The binder covered a largely loop-built surface of a DUF192 domain-containing protein from Flavobacteriaceae. The site took in an extended stretch near the target's N-terminus, a short helix bearing a tyrosine, and neighbouring loops with aromatic and charged side chains.

Target sequence: MRKTLKKLSLLGGIVLTLTACKENPKNKVITTPEITFQKDGELYFVNAEKDTLKHLEIETAVSSYEQQTGLMYRKQMQENRGMLFMYNNERPRPNFYMKNTYIPLDLIYINSNNIVVDINRDAKPLNESPIPSQAPAQYVLEVNGNKAQAWNISKGDSIILHLN

The starting design was an 84-residue minibinder with a long opening loop and three helices: DEEEFAFSAPIPDADILKEERVEDGEEGDAFRREQLQKLRDRLEIVLELKAKAIAAGNEKELRRMERHERFLREVIRQAEEELQ

Computed backbone of the complex, before any changes:
Amino acid sequence: MRKTLKKLSLLGGIVLTLTACKENPKNKVITTPEITFQKDGELYFVNAEKDTLKHLEIETAVSSYEQQTGLMYRKQMQENRGMLFMYNNERPRPNFYMKNTYIPLDLIYINSNNIVVDINRDAKPLNESPIPSQAPAQYVLEVNGNKAQAWNISKGDSIILHLN
Amino acid sequence: DEEEFAFSAPIPDADILKEERVEDGEEGDAFRREQLQKLRDRLEIVLELKAKAIAAGNEKELRRMERHERFLREVIRQAEEELQ
Repeated sequence: MRKTLKKLSLLGGIVLTLTACKENPKNKVITTPEITFQKDGELYFVNAEKDTLKHLEIETAVSSYEQQTGLMYRKQMQENRGMLFMYNNERPRPNFYMKNTYIPLDLIYINSNNIVVDINRDAKPLNESPIPSQAPAQYVLEVNGNKAQAWNISKGDSIILHLN
Repeated sequence: DEEEFAFSAPIPDADILKEERVEDGEEGDAFRREQLQKLRDRLEIVLELKAKAIAAGNEKELRRMERHERFLREVIRQAEEELQ
């Protein structure tokens, strides 16, 4: 997208350099801001047979700002990573949505006994409708879309959480 | 944007991802100015949390807020450039 090409005119005796050299398309994409993943800990999914299903690095969302922002504005997340929303109480979390969220996500709801109690799969980018969940949860884990299925994570599985 | 989908006071949500779908012109510029103000409002909240972390001597929380501050300042800078 060019902002000001309408200001340019080319006349015979006057050479106005088109602003193409200032508008290198490659340089435009390089200036996109990055919010760097911060590793706050590790999370393991474990099934009833005590098999480790998956190991993740996690960033935590603890303050109200972090919990209301989540993964908004981020353009990607590595497949072995997630964001863990950590609350002070166990209650239903029916108000998650994908507003300003570019990454497709699975939402994994975890109770105070570290048990997966609900999974909302493949939440679509930019969908502002609340994602329903009535299962009381102490944590919500967001991972890349479709990964819960790929990792064979189901309700009743456990987590092991190691925070730094 | 007044509805609370979280458990605490609402934080302004800037719709910067919708900017790609807004036409150039006065209506598009008005939308961009509104989103810029929401980003500035979010930055003020982060700065408040940063000040609280400094006063509490909470270095971990301070570093967390500094990350959010850096991101917001860069997005605000880009949004300001698009309005010039």

All structures and binding outcomes here were computed, and none was measured. Each trial mutated the incumbent, meaning the best binder so far.

## Trial 1: Ala14

Isoleucine in place of Ala14 was predicted to bind better and became the incumbent. This loop alanine had made backbone hydrogen bonds to the target's Tyr73 and Asn100. Isoleucine kept the bond to Tyr73 and also rested against that residue. The added nonpolar contact may have helped, although the binder also shifted, and its Ile16 and Leu17 left their earlier partners.

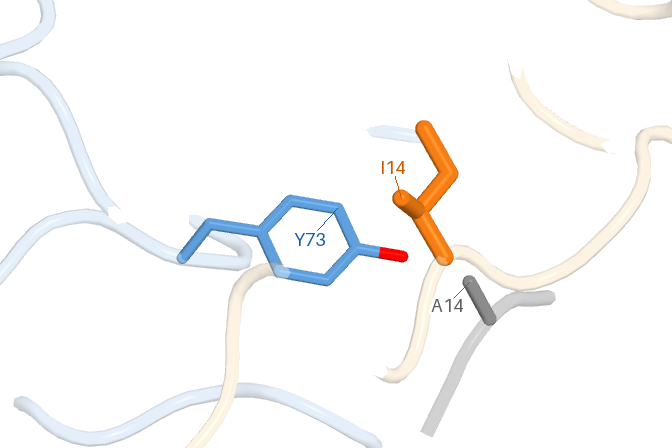
Isoleucine (orange) in place of Ala14 (gray), with the target's Tyr73 (blue). These views use one predicted model apiece and draw its polar contacts as dashes; the description keeps to bonds found in a majority of the models.

## Trial 2: Phe71

Methionine in place of Phe71 came out far behind in the prediction. From the third helix, phenylalanine had lain against the target's Pro33 and Ile35, whereas the variant could not be placed reliably. A flexible chain probably covered this nonpolar patch less well than a flat ring.

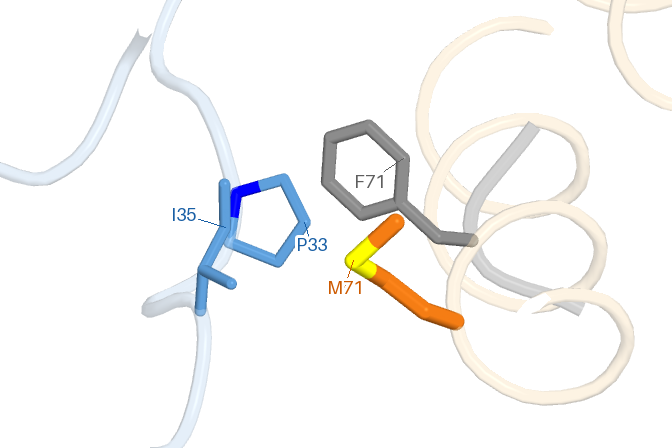
Methionine in place of Phe71, with the target's Pro33 and Ile35.

## Trial 3: Ile14

Aspartate in place of Ile14 sharply reduced predicted binding. Isoleucine's contact with the target's Tyr73 gave way to an uncertain binding arrangement. Since alanine and isoleucine were both accommodated, the likely cost was a charge partly shielded from water beside the ring.

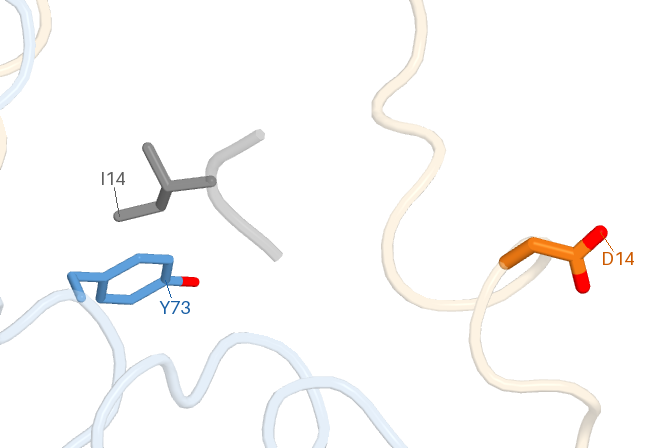
Aspartate in place of Ile14, overlaid on the earlier pose, with the target's Tyr73.

## Trial 4: Met65

Leucine in place of Met65 was predicted to bind far worse. This third-helix methionine had only grazed the target's Ser63 and Glu66, yet the variant had no dependable placement. Such light contacts did not explain the loss.

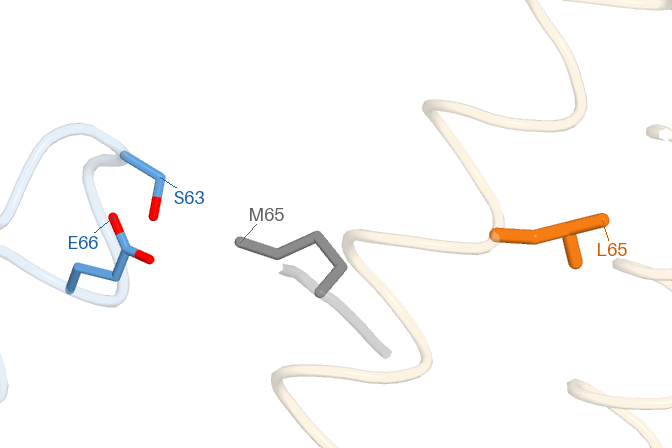
Leucine in place of Met65, overlaid on the earlier pose, with the target's Ser63 and Glu66.

## Trial 5: Arg42

With aspartate in place of Arg42, predicted binding was greatly reduced. Arginine had reached from the second helix to hydrogen-bond with the target's Tyr65 and Thr69, while lying against the tyrosine. No convincing complex emerged with aspartate, which was perhaps too short and too strongly hydrated to cover that ring.

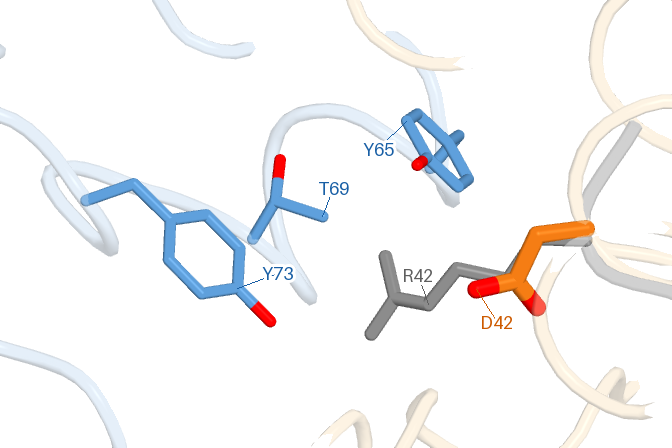
Aspartate in place of Arg42, with the target's Tyr65, Thr69 and Tyr73.

## Trial 6: Pro10

Tyrosine in place of Pro10 left predicted binding about unchanged and was not kept. The loop proline had brushed the target's Gln68, and tyrosine found no lasting partner. New contacts elsewhere, with the target's Ser64 and Thr32, may have offset the binder's Ile14 losing hold of target Tyr73.

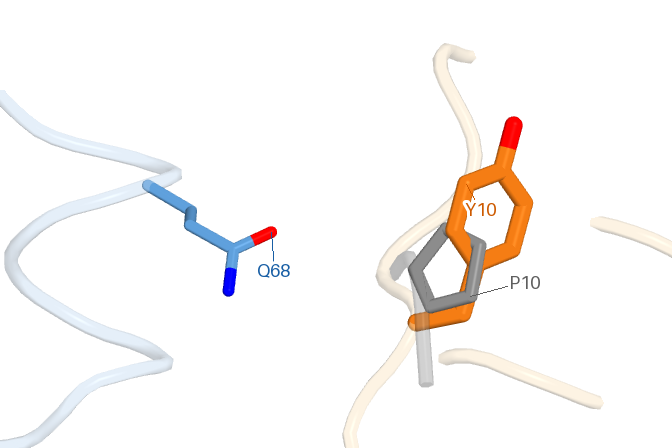
Tyrosine in place of Pro10, with the target's Gln68.

## Trial 7: Leu17

Proline in place of Leu17 was predicted to bind much worse. Leucine had nestled against the target's Thr32 and Tyr73, and without it the binder's position was uncertain. Proline lacks a backbone amide hydrogen, so it may have disrupted the first helix as well as removing those contacts.

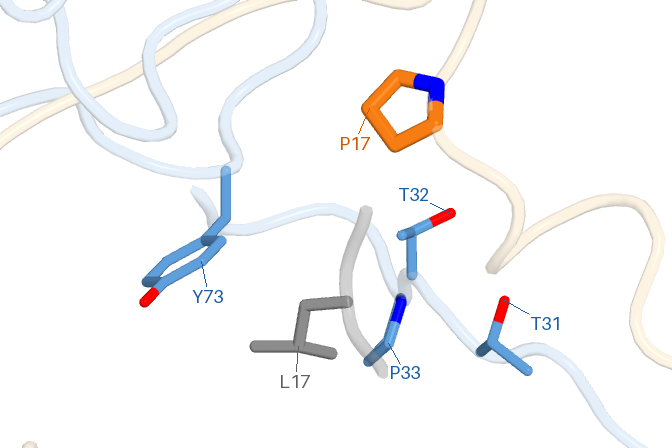
Proline in place of Leu17, overlaid on the earlier pose, with the target's Thr31, Thr32, Pro33 and Tyr73.

## Trial 8: Glu81

Histidine in place of Glu81 came out behind in the prediction. Late in the third helix, glutamate had skimmed the target's Lys28, while histidine made no persistent contact. The binder shifted, pulling its Leu17 off the target's Thr32 and Tyr73, which may have mattered more than any lost charge attraction.

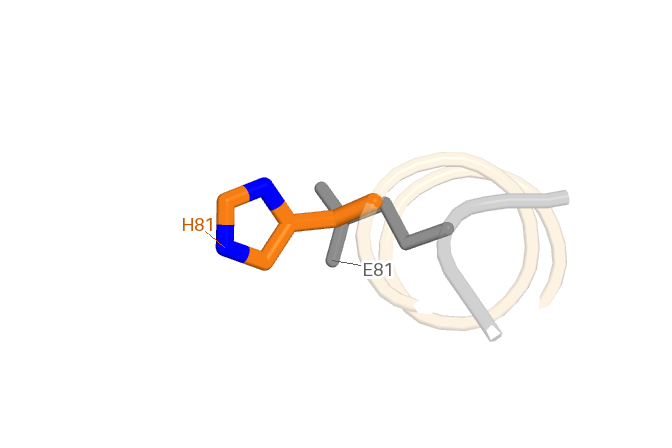
Histidine in place of Glu81, with no target residue near enough to draw.

## Trial 9: Glu19

Leucine in place of Glu19 improved predicted binding and was carried forward. This first-helix glutamate had lacked a steady partner, but leucine met the target's Ile30, plausibly a favorable pairing of nonpolar side chains. The binder also resettled: its Ile16 took over the target's Thr32 and Tyr73, and its Leu17 moved to target Tyr102.

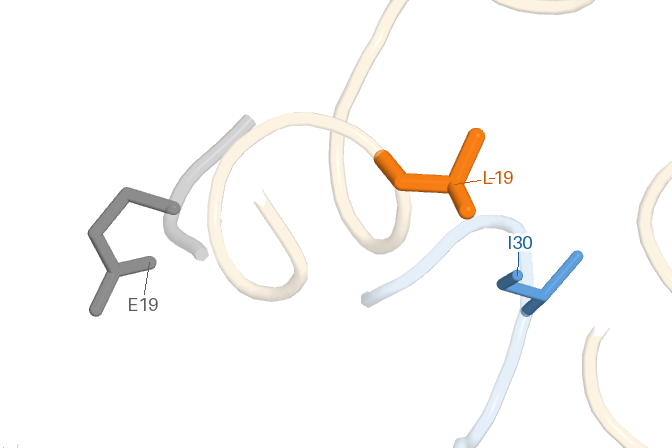
Leucine in place of Glu19, with the old binder overlaid on the new pose beside the target's Ile30.

## Trial 10: Asp13 and Leu49

Tryptophan in place of Asp13, together with threonine in place of Leu49, was predicted to bind worse. In the loop, tryptophan still touched the target's Lys99 but lost aspartate's salt bridge to it. In the second helix, threonine gave up leucine's contact with target Tyr65 and only grazed Ser63. Either loss could have been responsible.

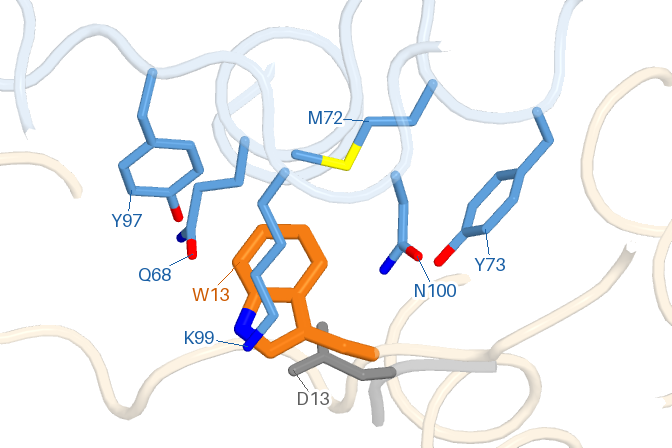
Tryptophan in place of Asp13, with target residues including Tyr97, Lys99 and Asn100.

## Trial 11: His68

Tryptophan in place of His68 fell far behind in the prediction. The third-helix histidine had sat against the target's Tyr65, and the variant yielded no trustworthy complex. The larger ring system may simply not have fitted.

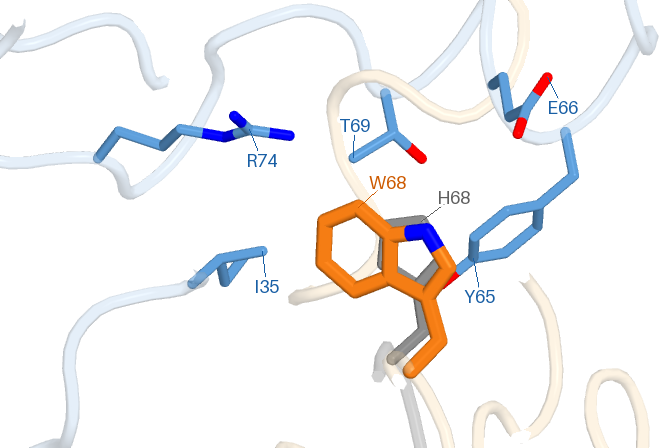
Tryptophan in place of His68, overlaid on the earlier pose, with target residues including Tyr65, Glu66 and Thr69.

## Trial 12: Phe7 and Leu72

Proline in place of Phe7 and phenylalanine in place of Leu72 together improved predicted binding, and both were kept. The loop phenylalanine had scarcely reached the target's Ser64, whereas proline settled against Tyr65, a common pairing of rings. In the third helix, the new phenylalanine brushed target Tyr65, as leucine had, and also Tyr73. Neither mutation was tested alone, so the credit could not be divided.

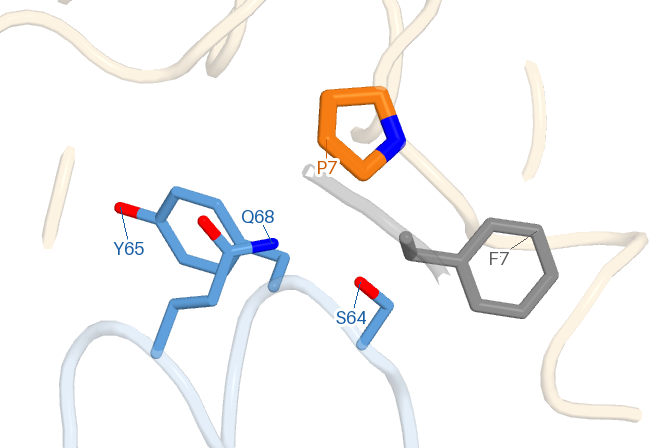
Proline in place of Phe7, with the old binder overlaid on the new pose beside the target's Ser64, Tyr65 and Gln68.

## Trial 13: Arg42

Histidine in place of Arg42 came out ahead in the prediction and became the incumbent. It lost arginine's hydrogen bond to the target's Thr69 but still bonded to and leaned on Tyr65, which gained a backbone hydrogen bond with the binder's Phe5. Taken with the aspartate result, this suggested that covering and bonding to the tyrosine mattered more than a long, positive side chain.

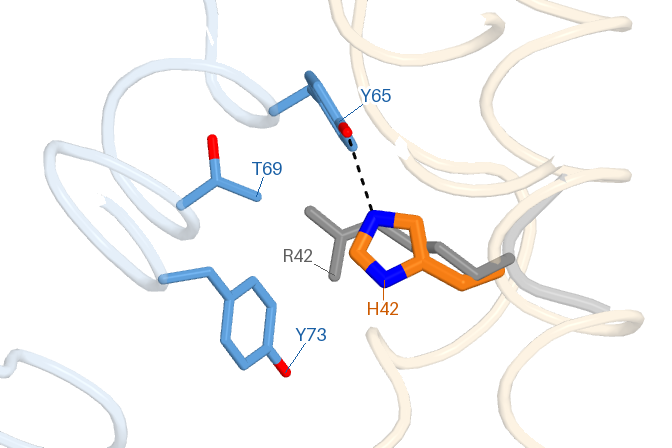
Histidine in place of Arg42, with the target's Tyr65, Thr69 and Tyr73.

## Trial 14: Lys60 and Glu61

With arginine in place of Lys60 and leucine in place of Glu61, the design was predicted to bind better, and both third-helix mutations were retained. Lysine had formed a salt bridge with the target's Asp40 and a hydrogen bond with Thr60. Arginine bridged to target Glu66 instead, lay against Asp40 and Val62, and bonded to the Thr60 backbone. Leucine replaced a negative charge near Glu66 with direct contact. Both changes plausibly suited this acidic patch, though their effects were not separated.

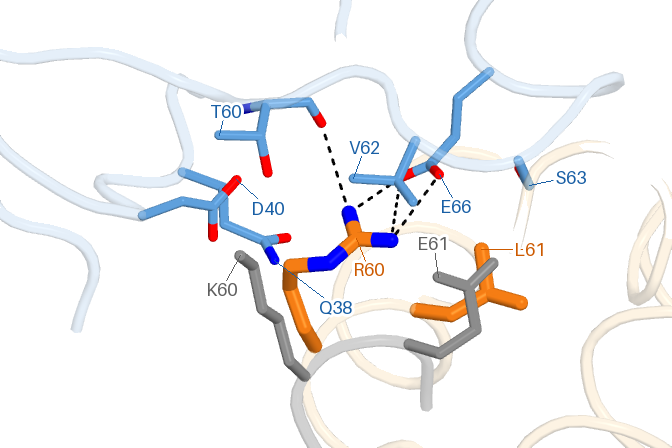
Arginine in place of Lys60 and leucine in place of Glu61, with target residues including Asp40, Thr60, Val62 and Glu66.

## Trial 15: Gln84

Isoleucine in place of Gln84 left predicted binding essentially unchanged, and the incumbent stayed. Neither residue engaged the target consistently from the binder's C-terminal tip.

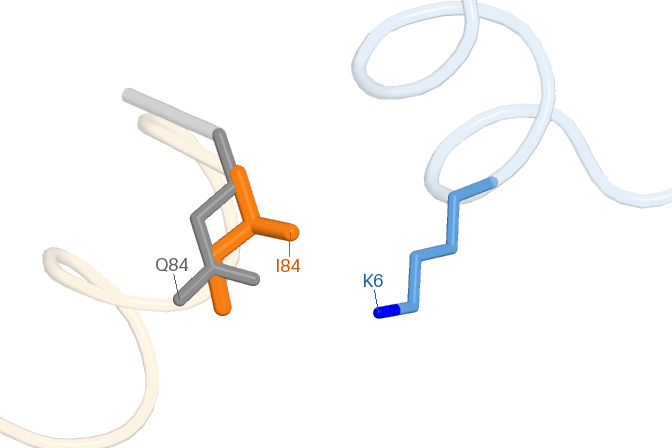
Isoleucine in place of Gln84, with the target's Lys6.

## Trial 16: Gln78

Methionine in place of Gln78 came out about level in the prediction and was set aside. The third-helix glutamine had touched the target's Ile30 and hydrogen-bonded to the Thr31 backbone. Methionine spread over Ile30, Thr31 and Thr32, but the bond vanished and the binder's Leu19 left target Ile30, apparently an even trade.

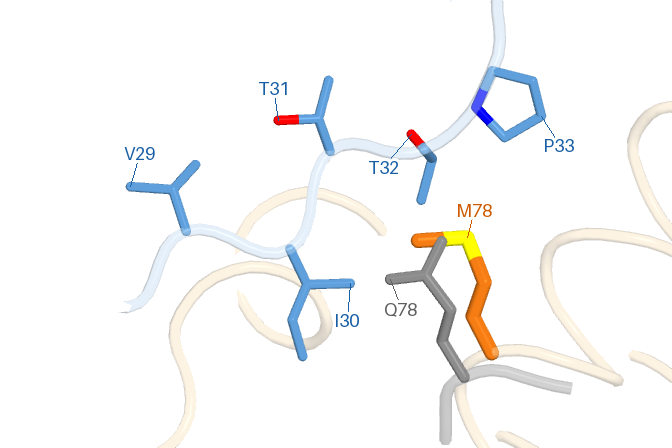
Methionine in place of Gln78, with target residues including Ile30, Thr31 and Thr32.

## Trial 17: Arg67

With serine in place of Arg67, predicted binding was roughly unchanged, so arginine remained. From the third helix it had hydrogen-bonded to the target's Thr36 and Gln38, while serine only skimmed Ile35 and Thr36. Those bonds may have offered little advantage over bonds to water.

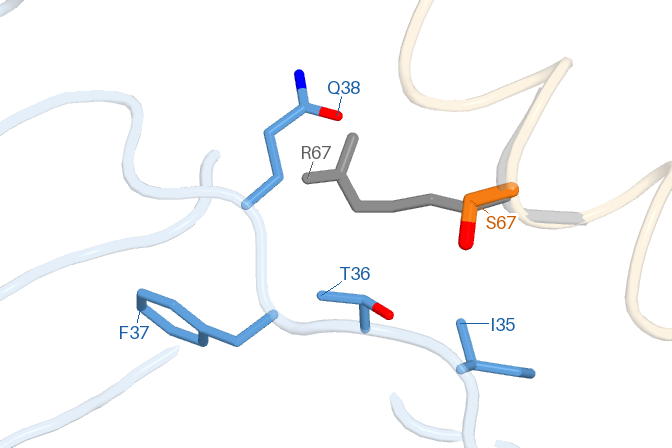
Serine in place of Arg67, with the target's Ile35, Thr36, Phe37 and Gln38.

## What the predictions favored

The best design came from trial 14 and was predicted to bind far better than the start. It carried Pro7, Ile14, Leu19, His42, Arg60, Leu61 and Phe72.

Final sequence: DEEEFAPSAPIPDIDILKLERVEDGEEGDAFRREQLQKLRDHLEIVLELKAKAIAAGNERLLRRMERHERFFREVIRQAEEELQ

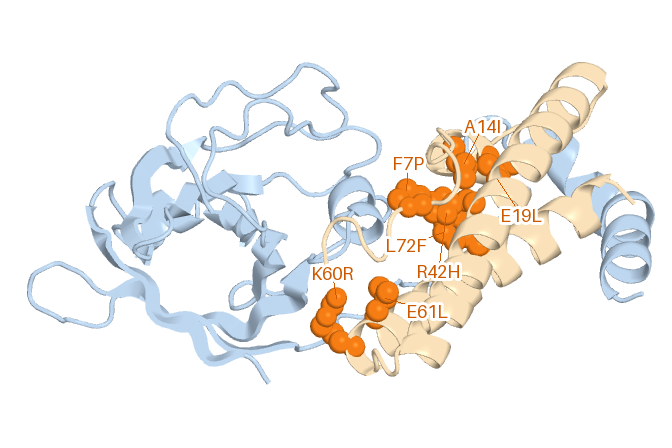
The whole final complex, with the target pale blue, the binder pale orange and side chains that differ from the start as orange spheres.

The predictions favored a close fit around the target's Tyr65, supplied by the binder's Pro7, Ile11, His42, Ile45, Val46, Leu49, Met65 and His68. Position 42 did best with a ring that could also hydrogen-bond, while positions 65 and 68 preferred methionine and histidine to the replacements tried.

Along the target's Ile30 to Ile35 stretch and around its Tyr73 and Tyr102, they favored nonpolar binder residues at 14, 17 and 19 and an aromatic ring at 71. The target's acidic Asp40 and Glu66 were best met by the binder's Arg60 and uncharged Leu61, tested only as a pair, alongside its Arg64. Keeping the binder's Asp13 and Leu49 was likewise supported only jointly. Binder positions 10, 67, 78 and 84 tolerated the mutations tried, whereas histidine at 81 was disfavored.

By these predictions, the binder changes most worth avoiding were aspartate at 14 or 42, proline in the helix at 17, leucine at 65, tryptophan's bulk at 68 and loss of the ring at 71.